Researcher: The binder covers a surface of strands and neighbouring helices on ClpS, the ATP-dependent Clp protease adaptor protein from Gammaproteobacteria.

The target is: MNFVVYVLESFFAMAPEVAQRIMLEIHNKGEGICGVFSKQIAETKVTCVNDFSKENQHPLICTMQKE

The starting minibinder, 90 residues long, is: MKEKFEIIIFPKKALPKIVLRIAKKAKKKKIKIEIIKQKEGKYALRISFEDQVYIYRGLSKEELEEIKKNFNKYLKIFPKLFKVEEKEKQ

This is the structural model for those sequences.
């Protein structure tokens, strides 16, 4: 399973075909938008995704910005 | 409804470009960049201006230096607009 697809499915509840599309966007355009959330929820998800990527030594970074 | 945040994912190698984009978004506004030493020789980078905060954790020293290199290029254009702080987390 592609690590990026797993993250999108697991942490952002994306359907498999949506996750694959966003994964390709990340590859082709340099970033992918994962969703819009309240501040607290976004902070939690960003922290979890970054920690998970670090734990698996995967070169993926998650951030948030005010919409 | 208010204060919604967009989550973005990108490859680690794109981080310097993303940081530069954030610095340009801040323009003449005061930007605060904090380098926080974490456990196991890792670093966190926190970038803030106004009500925007960007946090990148688990950075190696090499990754951090690449970000600094790109940011220093931008600082040559706007040297007085940025304050960079280095901190060690307890």
């Amino acid at each position: 399973m592609n690590f990026v697809v797993y993250v999108l499915e697991s942490f952002f509840a994306m359907a498999p075909e949506v996750a694959q599309r966003i994964m390709l966007e990340i590859h082709n355009k340099g970033e992918g938008i994962c969703g819009v959330f309240s501040k607290q929820i976004a902070e939690t998800k960003v922290t979890c995704v970054n920690d998970f990527s670090k734990e698996n030594q995967h070169p993926l970074i998650c951030t948030m910005q005010k919409e | 409804m208010k204060e919604k945040f967009e989550i973005i994912i990108f490859p680690k190698k794109a981080l310097p470009k993303i940081v530069l984009r954030i610095a340009k978004k801040a323009k003449k506004k005061k930007i605060k960049i904090e380098i926080i030493k974490q456990k196991e020789g890792k670093y966190a980078l926190r970038i803030s201006f106004e009500d925007q905060v960007y946090i990148y954790r688990g950075l190696s020293k090499e990754e951090l230096e690449e970000i600094k290199k790109n940011f220093n290029k931008y600082l040559k254009i706007f040297p007085k607009l940025f304050k960079v702080e280095e901190k060690e987390k307890q």

Modeller: All structures and binding effects here come from computation, not measurement. Each design is compared with the template, the best design so far.

Researcher: What does I to L at position 8 do?

Modeller: In the binder's first strand, I8 touches target E31 and Q65 and pairs backbones with T63. The design ranks about level, but its pose is too uncertain to interpret.

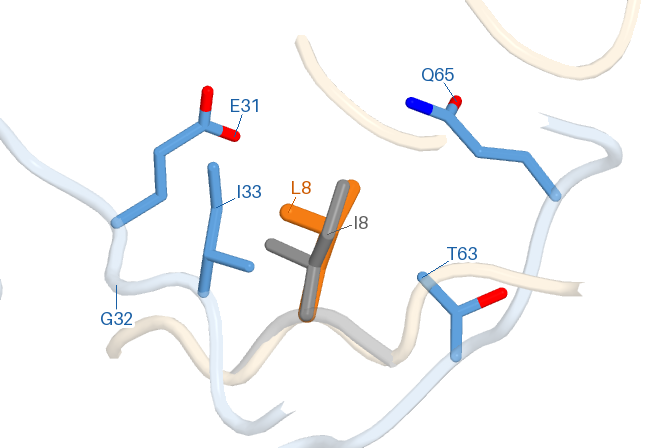
I to L at position 8, with the old side chain gray, the new orange, and target residues including E31, T63 and Q65 blue. Only one of the repeated predictions is pictured each time, with dashes for its possible hydrogen bonds; the discussion ignores those that don't recur across predictions.

Researcher: And V to I at position 53, with G to E at position 58?

Modeller: Binder V53 grazes target M64, and binder G58 grazes target K54. Predicted affinity holds steady. The isoleucine makes only glancing contacts. The glutamate meets target K54 but also nears the negative D51, effects that may cancel.

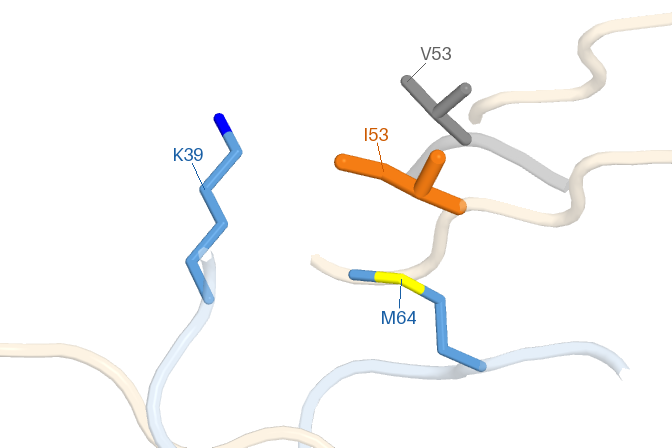
V to I at position 53, beside target K39 and M64.

Researcher: What about F to Y at position 5?

Modeller: Binder F5 lies against target K39, M64, Q65 and K66, pairing backbones with F37. The ranking hardly moves. Tyrosine keeps these contacts, so its hydroxyl seems to add little.

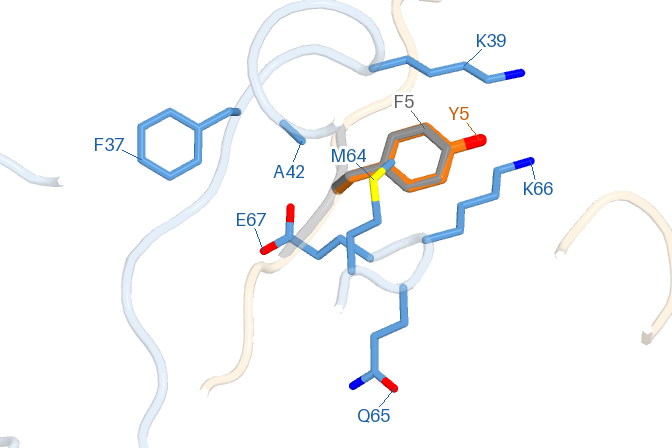
F to Y at position 5, among target F37, K39, M64 and K66.

Researcher: K to R at position 4, with G to K at position 58?

Modeller: Both sit in binder loops. K4 touches target V36 and pairs backbones with E67, while the glycine skims target K54. This design ranks much like the template, with no reliable pose to show new contacts.

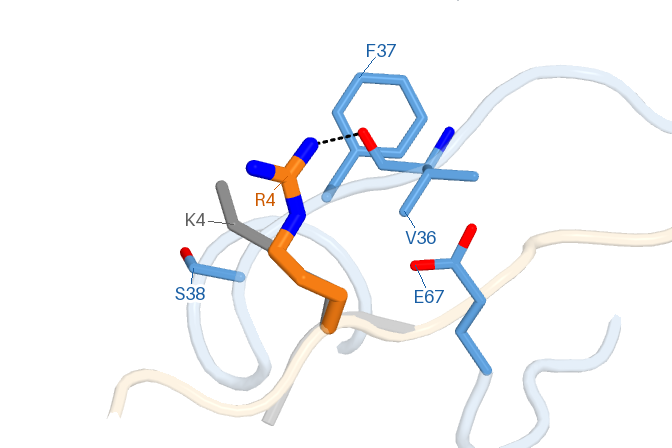
K to R at position 4, near target V36 and E67.

Researcher: How does F to D at position 5 fare?

Modeller: This replaces the ring lying between target K39 and M64. Predicted affinity decreases. The pose is uncertain, but a short, charged side chain probably cannot supply the packing that either aromatic ring does.

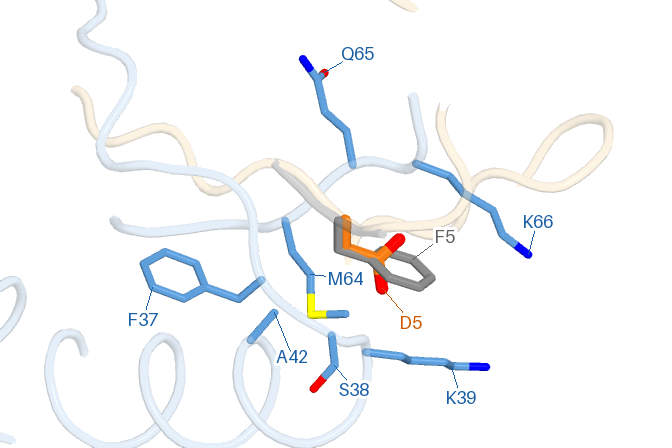
F to D at position 5, among target F37, K39 and M64.

Researcher: And K to W at position 4?

Modeller: The lysine rests on target V36. With tryptophan, the modelled interface is comparable. The ring also reaches target F37 and S38, while binder D51 loses its packing against target K66, perhaps offsetting that gain.

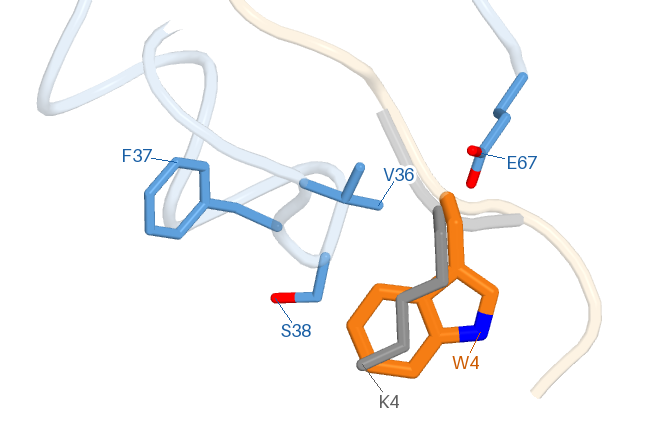
K to W at position 4, beside target V36, F37 and S38.

Researcher: What of I to K at position 7, with A to N at position 14?

Modeller: Binder I7 sits in a largely hydrophobic pocket including target F12, F37, A42 and V46. Binder A14, in the first helix, brushes target G30. The design ranks lower and has no dependable pose. Burying a charge is a plausible cause, though the mutations are not separated.

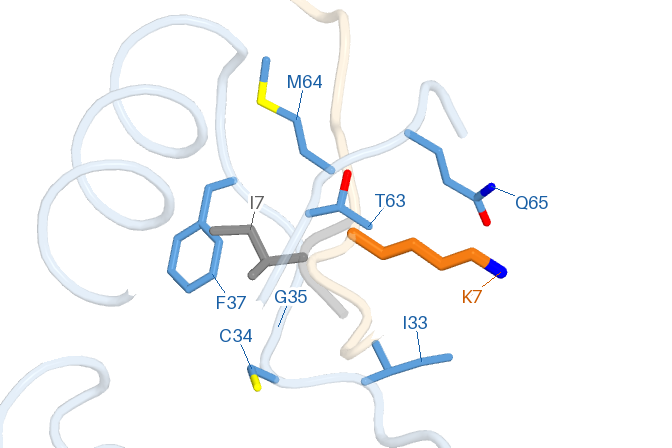
I to K at position 7, near target C34, G35 and F37.

Researcher: I to V at position 7, with Y to H at position 54?

Modeller: Binder I7 occupies that pocket, and Y54, in the binder's fourth strand, touches target M64 and Q65. The modelled interface improves, making this the template. Valine retains target F12, F37 and A42, and histidine hydrogen-bonds to Q65. Target K66 gains a backbone bond with binder V53 but loses its salt bridge to binder D51. The new hydrogen bonds may help, but neither mutation can be credited alone.

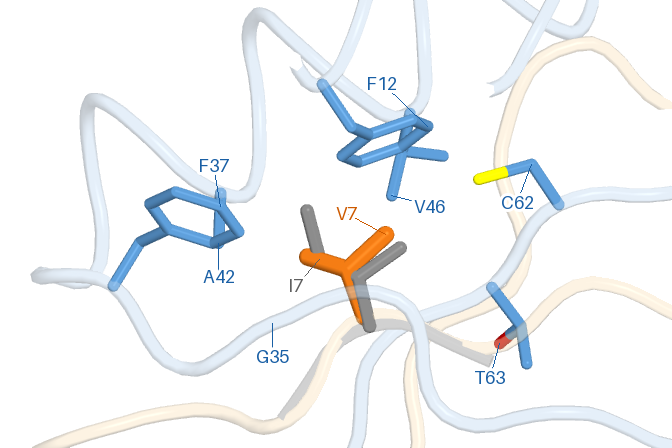
I to V at position 7, among target F12, F37 and A42.

Researcher: What happens with I to S at position 8?

Modeller: The isoleucine contacts target E31 and Q65. Predicted affinity is essentially unchanged. Serine hydrogen-bonds to target E31 and keeps the backbone pairing with T63, which may matter more here than the side chain.

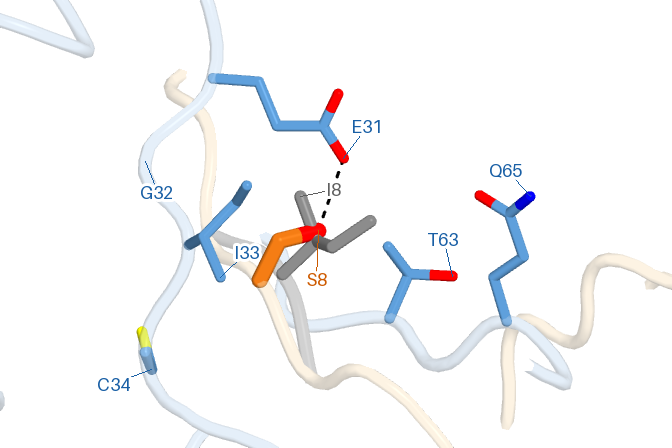
I to S at position 8, beside target E31, T63 and Q65.

Researcher: And K to E at position 42?

Modeller: In the binder's third strand, K42 forms a salt bridge with target D51 but lies against the positive K54. The design ranks about the same. Glutamate makes no lasting target contact, so losing both attraction and repulsion may even out.

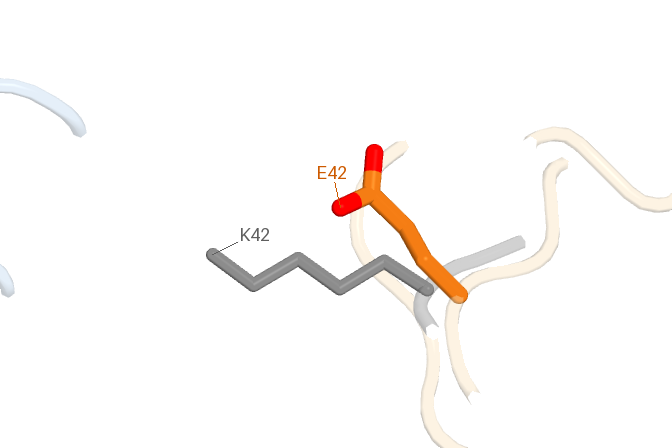
K to E at position 42, with the old binder laid onto the new pose and no target residue near enough to draw.

Researcher: What about A to E at position 14?

Modeller: The alanine only brushes target G30. Predicted affinity increases greatly, and this becomes the template. Glutamate settles against that glycine, while target K54 gains a salt bridge with binder E63 and is no longer close to binder K42's like charge. These shifts may contribute, since the local contact hardly explains so large a gain.

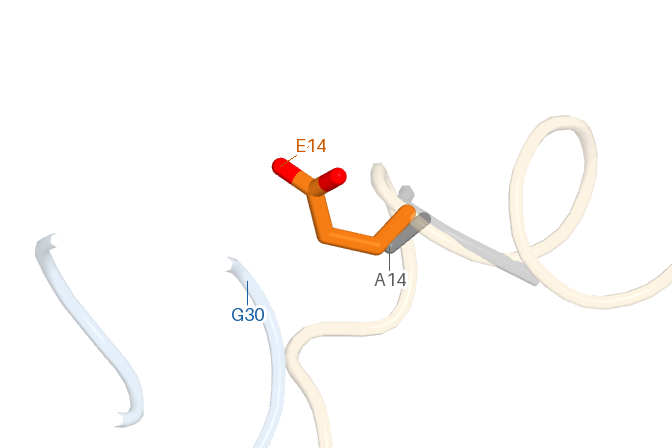
A to E at position 14, beside target G30.

Researcher: G to S at position 58?

Modeller: The glycine makes a backbone hydrogen bond with target K54. The design ranks higher and is carried forward. Serine keeps that bond and adds one to target D51, probably anchoring the loop with its small hydroxyl group.

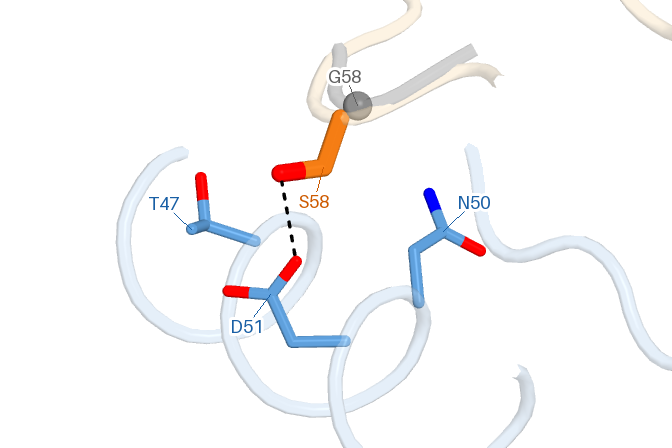
G to S at position 58, near target T47, N50 and D51.

Researcher: How about F to Y at position 10, with K to N at position 12?

Modeller: Binder F10 covers target E31, I61 and T63, and binder K12 lies along target P59 and I61. Both also make backbone bonds. The design ranks far lower, without a trustworthy pose. Disturbed packing around target I61 is possible, and either mutation could be responsible.

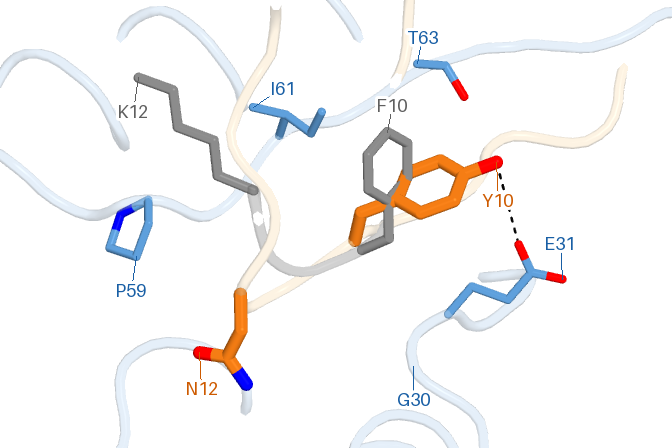
F to Y at position 10 and K to N at position 12, near target E31, P59, I61 and T63.

Researcher: And Y to F at position 56?

Modeller: Binder Y56 touches target I61 and T63. There is little change in predicted affinity. Phenylalanine keeps only the T63 contact, suggesting that the hydroxyl is dispensable.

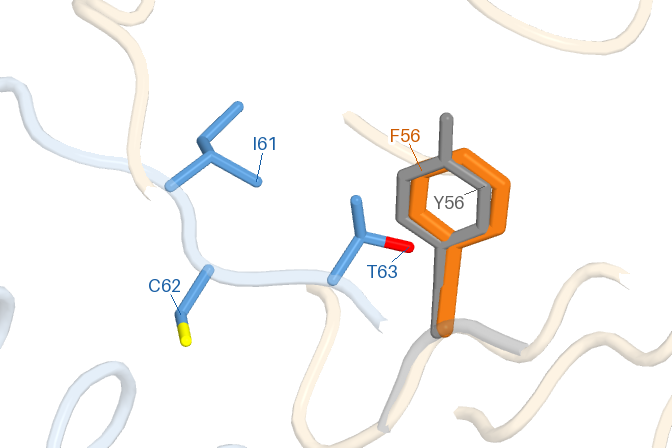
Y to F at position 56, beside target I61 and T63.

Researcher: What does V to E at position 53 do?

Modeller: The valine rests against target K66 and pairs with its backbone. The ranking stays level. Glutamate preserves both contacts and adds a salt bridge to target K39, perhaps repaying only the cost of shedding water.

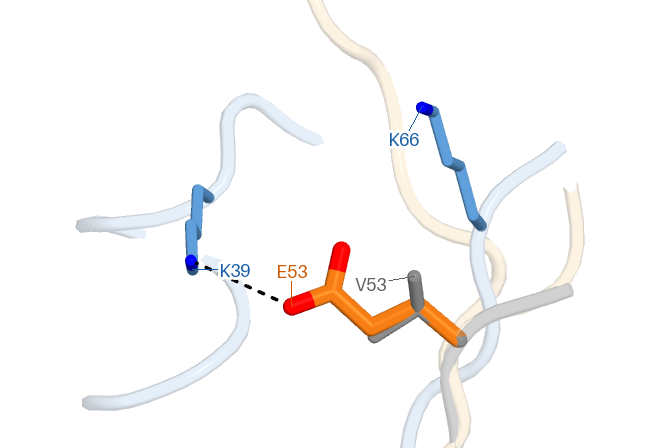
V to E at position 53, near target K39 and K66.

Researcher: I to L at position 9?

Modeller: Binder I9 nestles among target F12, I26, C34, V49, L60 and C62. The modelled interface is about as good as before. Leucine trades target F12 and V49 for L8, so this hydrophobic pocket apparently accepts either shape.

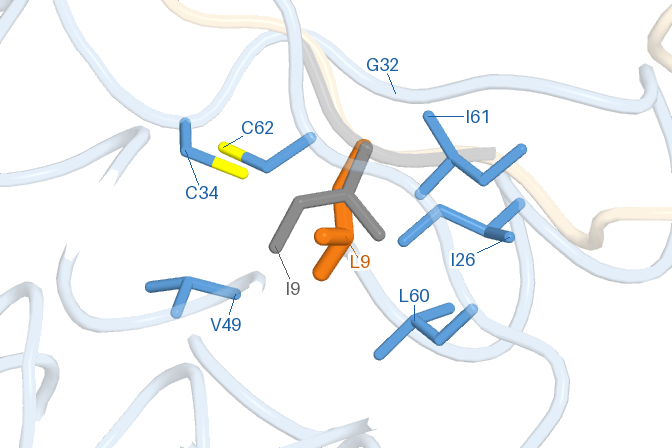
I to L at position 9, among target I26, C34, L60 and C62.

Researcher: And I to E at position 55?

Modeller: Binder I55 lies on target M64, with backbone bonds to T63 and M64. The modelled interface deteriorates sharply. Glutamate keeps these contacts but approaches target E43, so charge repulsion and reduced hydrophobicity are likely causes.

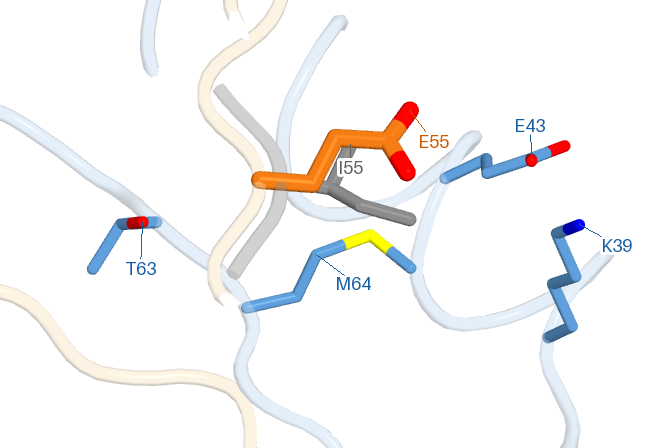
I to E at position 55, near target E43, T63 and M64.

Researcher: What about L to E at position 15?

Modeller: From the binder's first helix, L15 touches target I61. Predicted affinity decreases steeply. Glutamate still reaches that residue, but the pose shifts and binder V53 loses its backbone bond to target K66. A charge probably suits this nonpolar patch poorly.

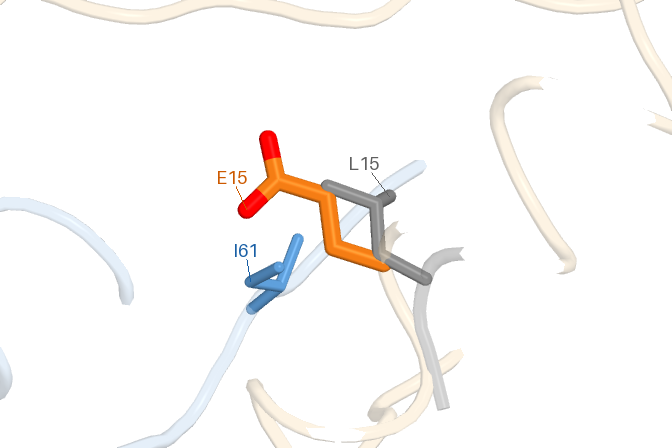
L to E at position 15, beside target I61.

Researcher: Which design is best overall?

Modeller: The template carrying V7, E14, H54 and S58, which ranks far higher than the start and has a confidently predicted interface.

Its sequence is: MKEKFEVIIFPKKELPKIVLRIAKKAKKKKIKIEIIKQKEGKYALRISFEDQVHIYRSLSKEELEEIKKNFNKYLKIFPKLFKVEEKEKQ

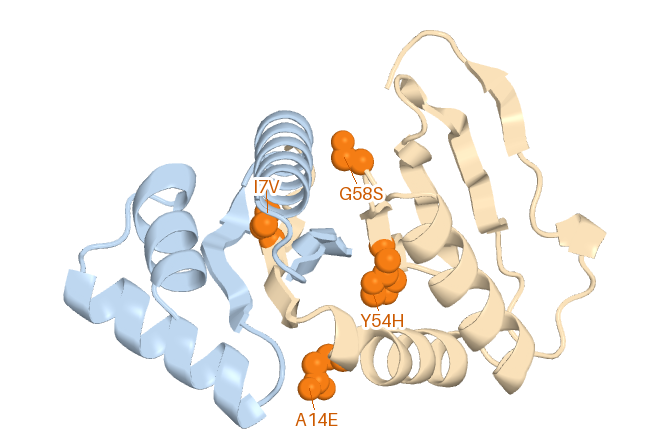
The whole final complex, with the target pale blue, the binder pale orange and side chains that differ from the start as orange spheres.

Researcher: So what does this target want from a binder?

Modeller: The predictions favor backbone pairing through the binder's first and fourth strands, supported by nonpolar side chains. On the binder, that means an aromatic ring at 5, aliphatic residues at 7 and 9, leucine at 15 and isoleucine at 55, with F10 and K12 retained. Around this core they favor E14 by target G30, S58 bonding to target D51, and V7 together with H54.

Binder positions 4, 8, 42, 53 and 56 tolerate the replacements tried, and an extra salt bridge does not necessarily raise predicted affinity. The predictions argue against acidic residues at 5, 15 and 55, and probably against lysine in the pocket at 7.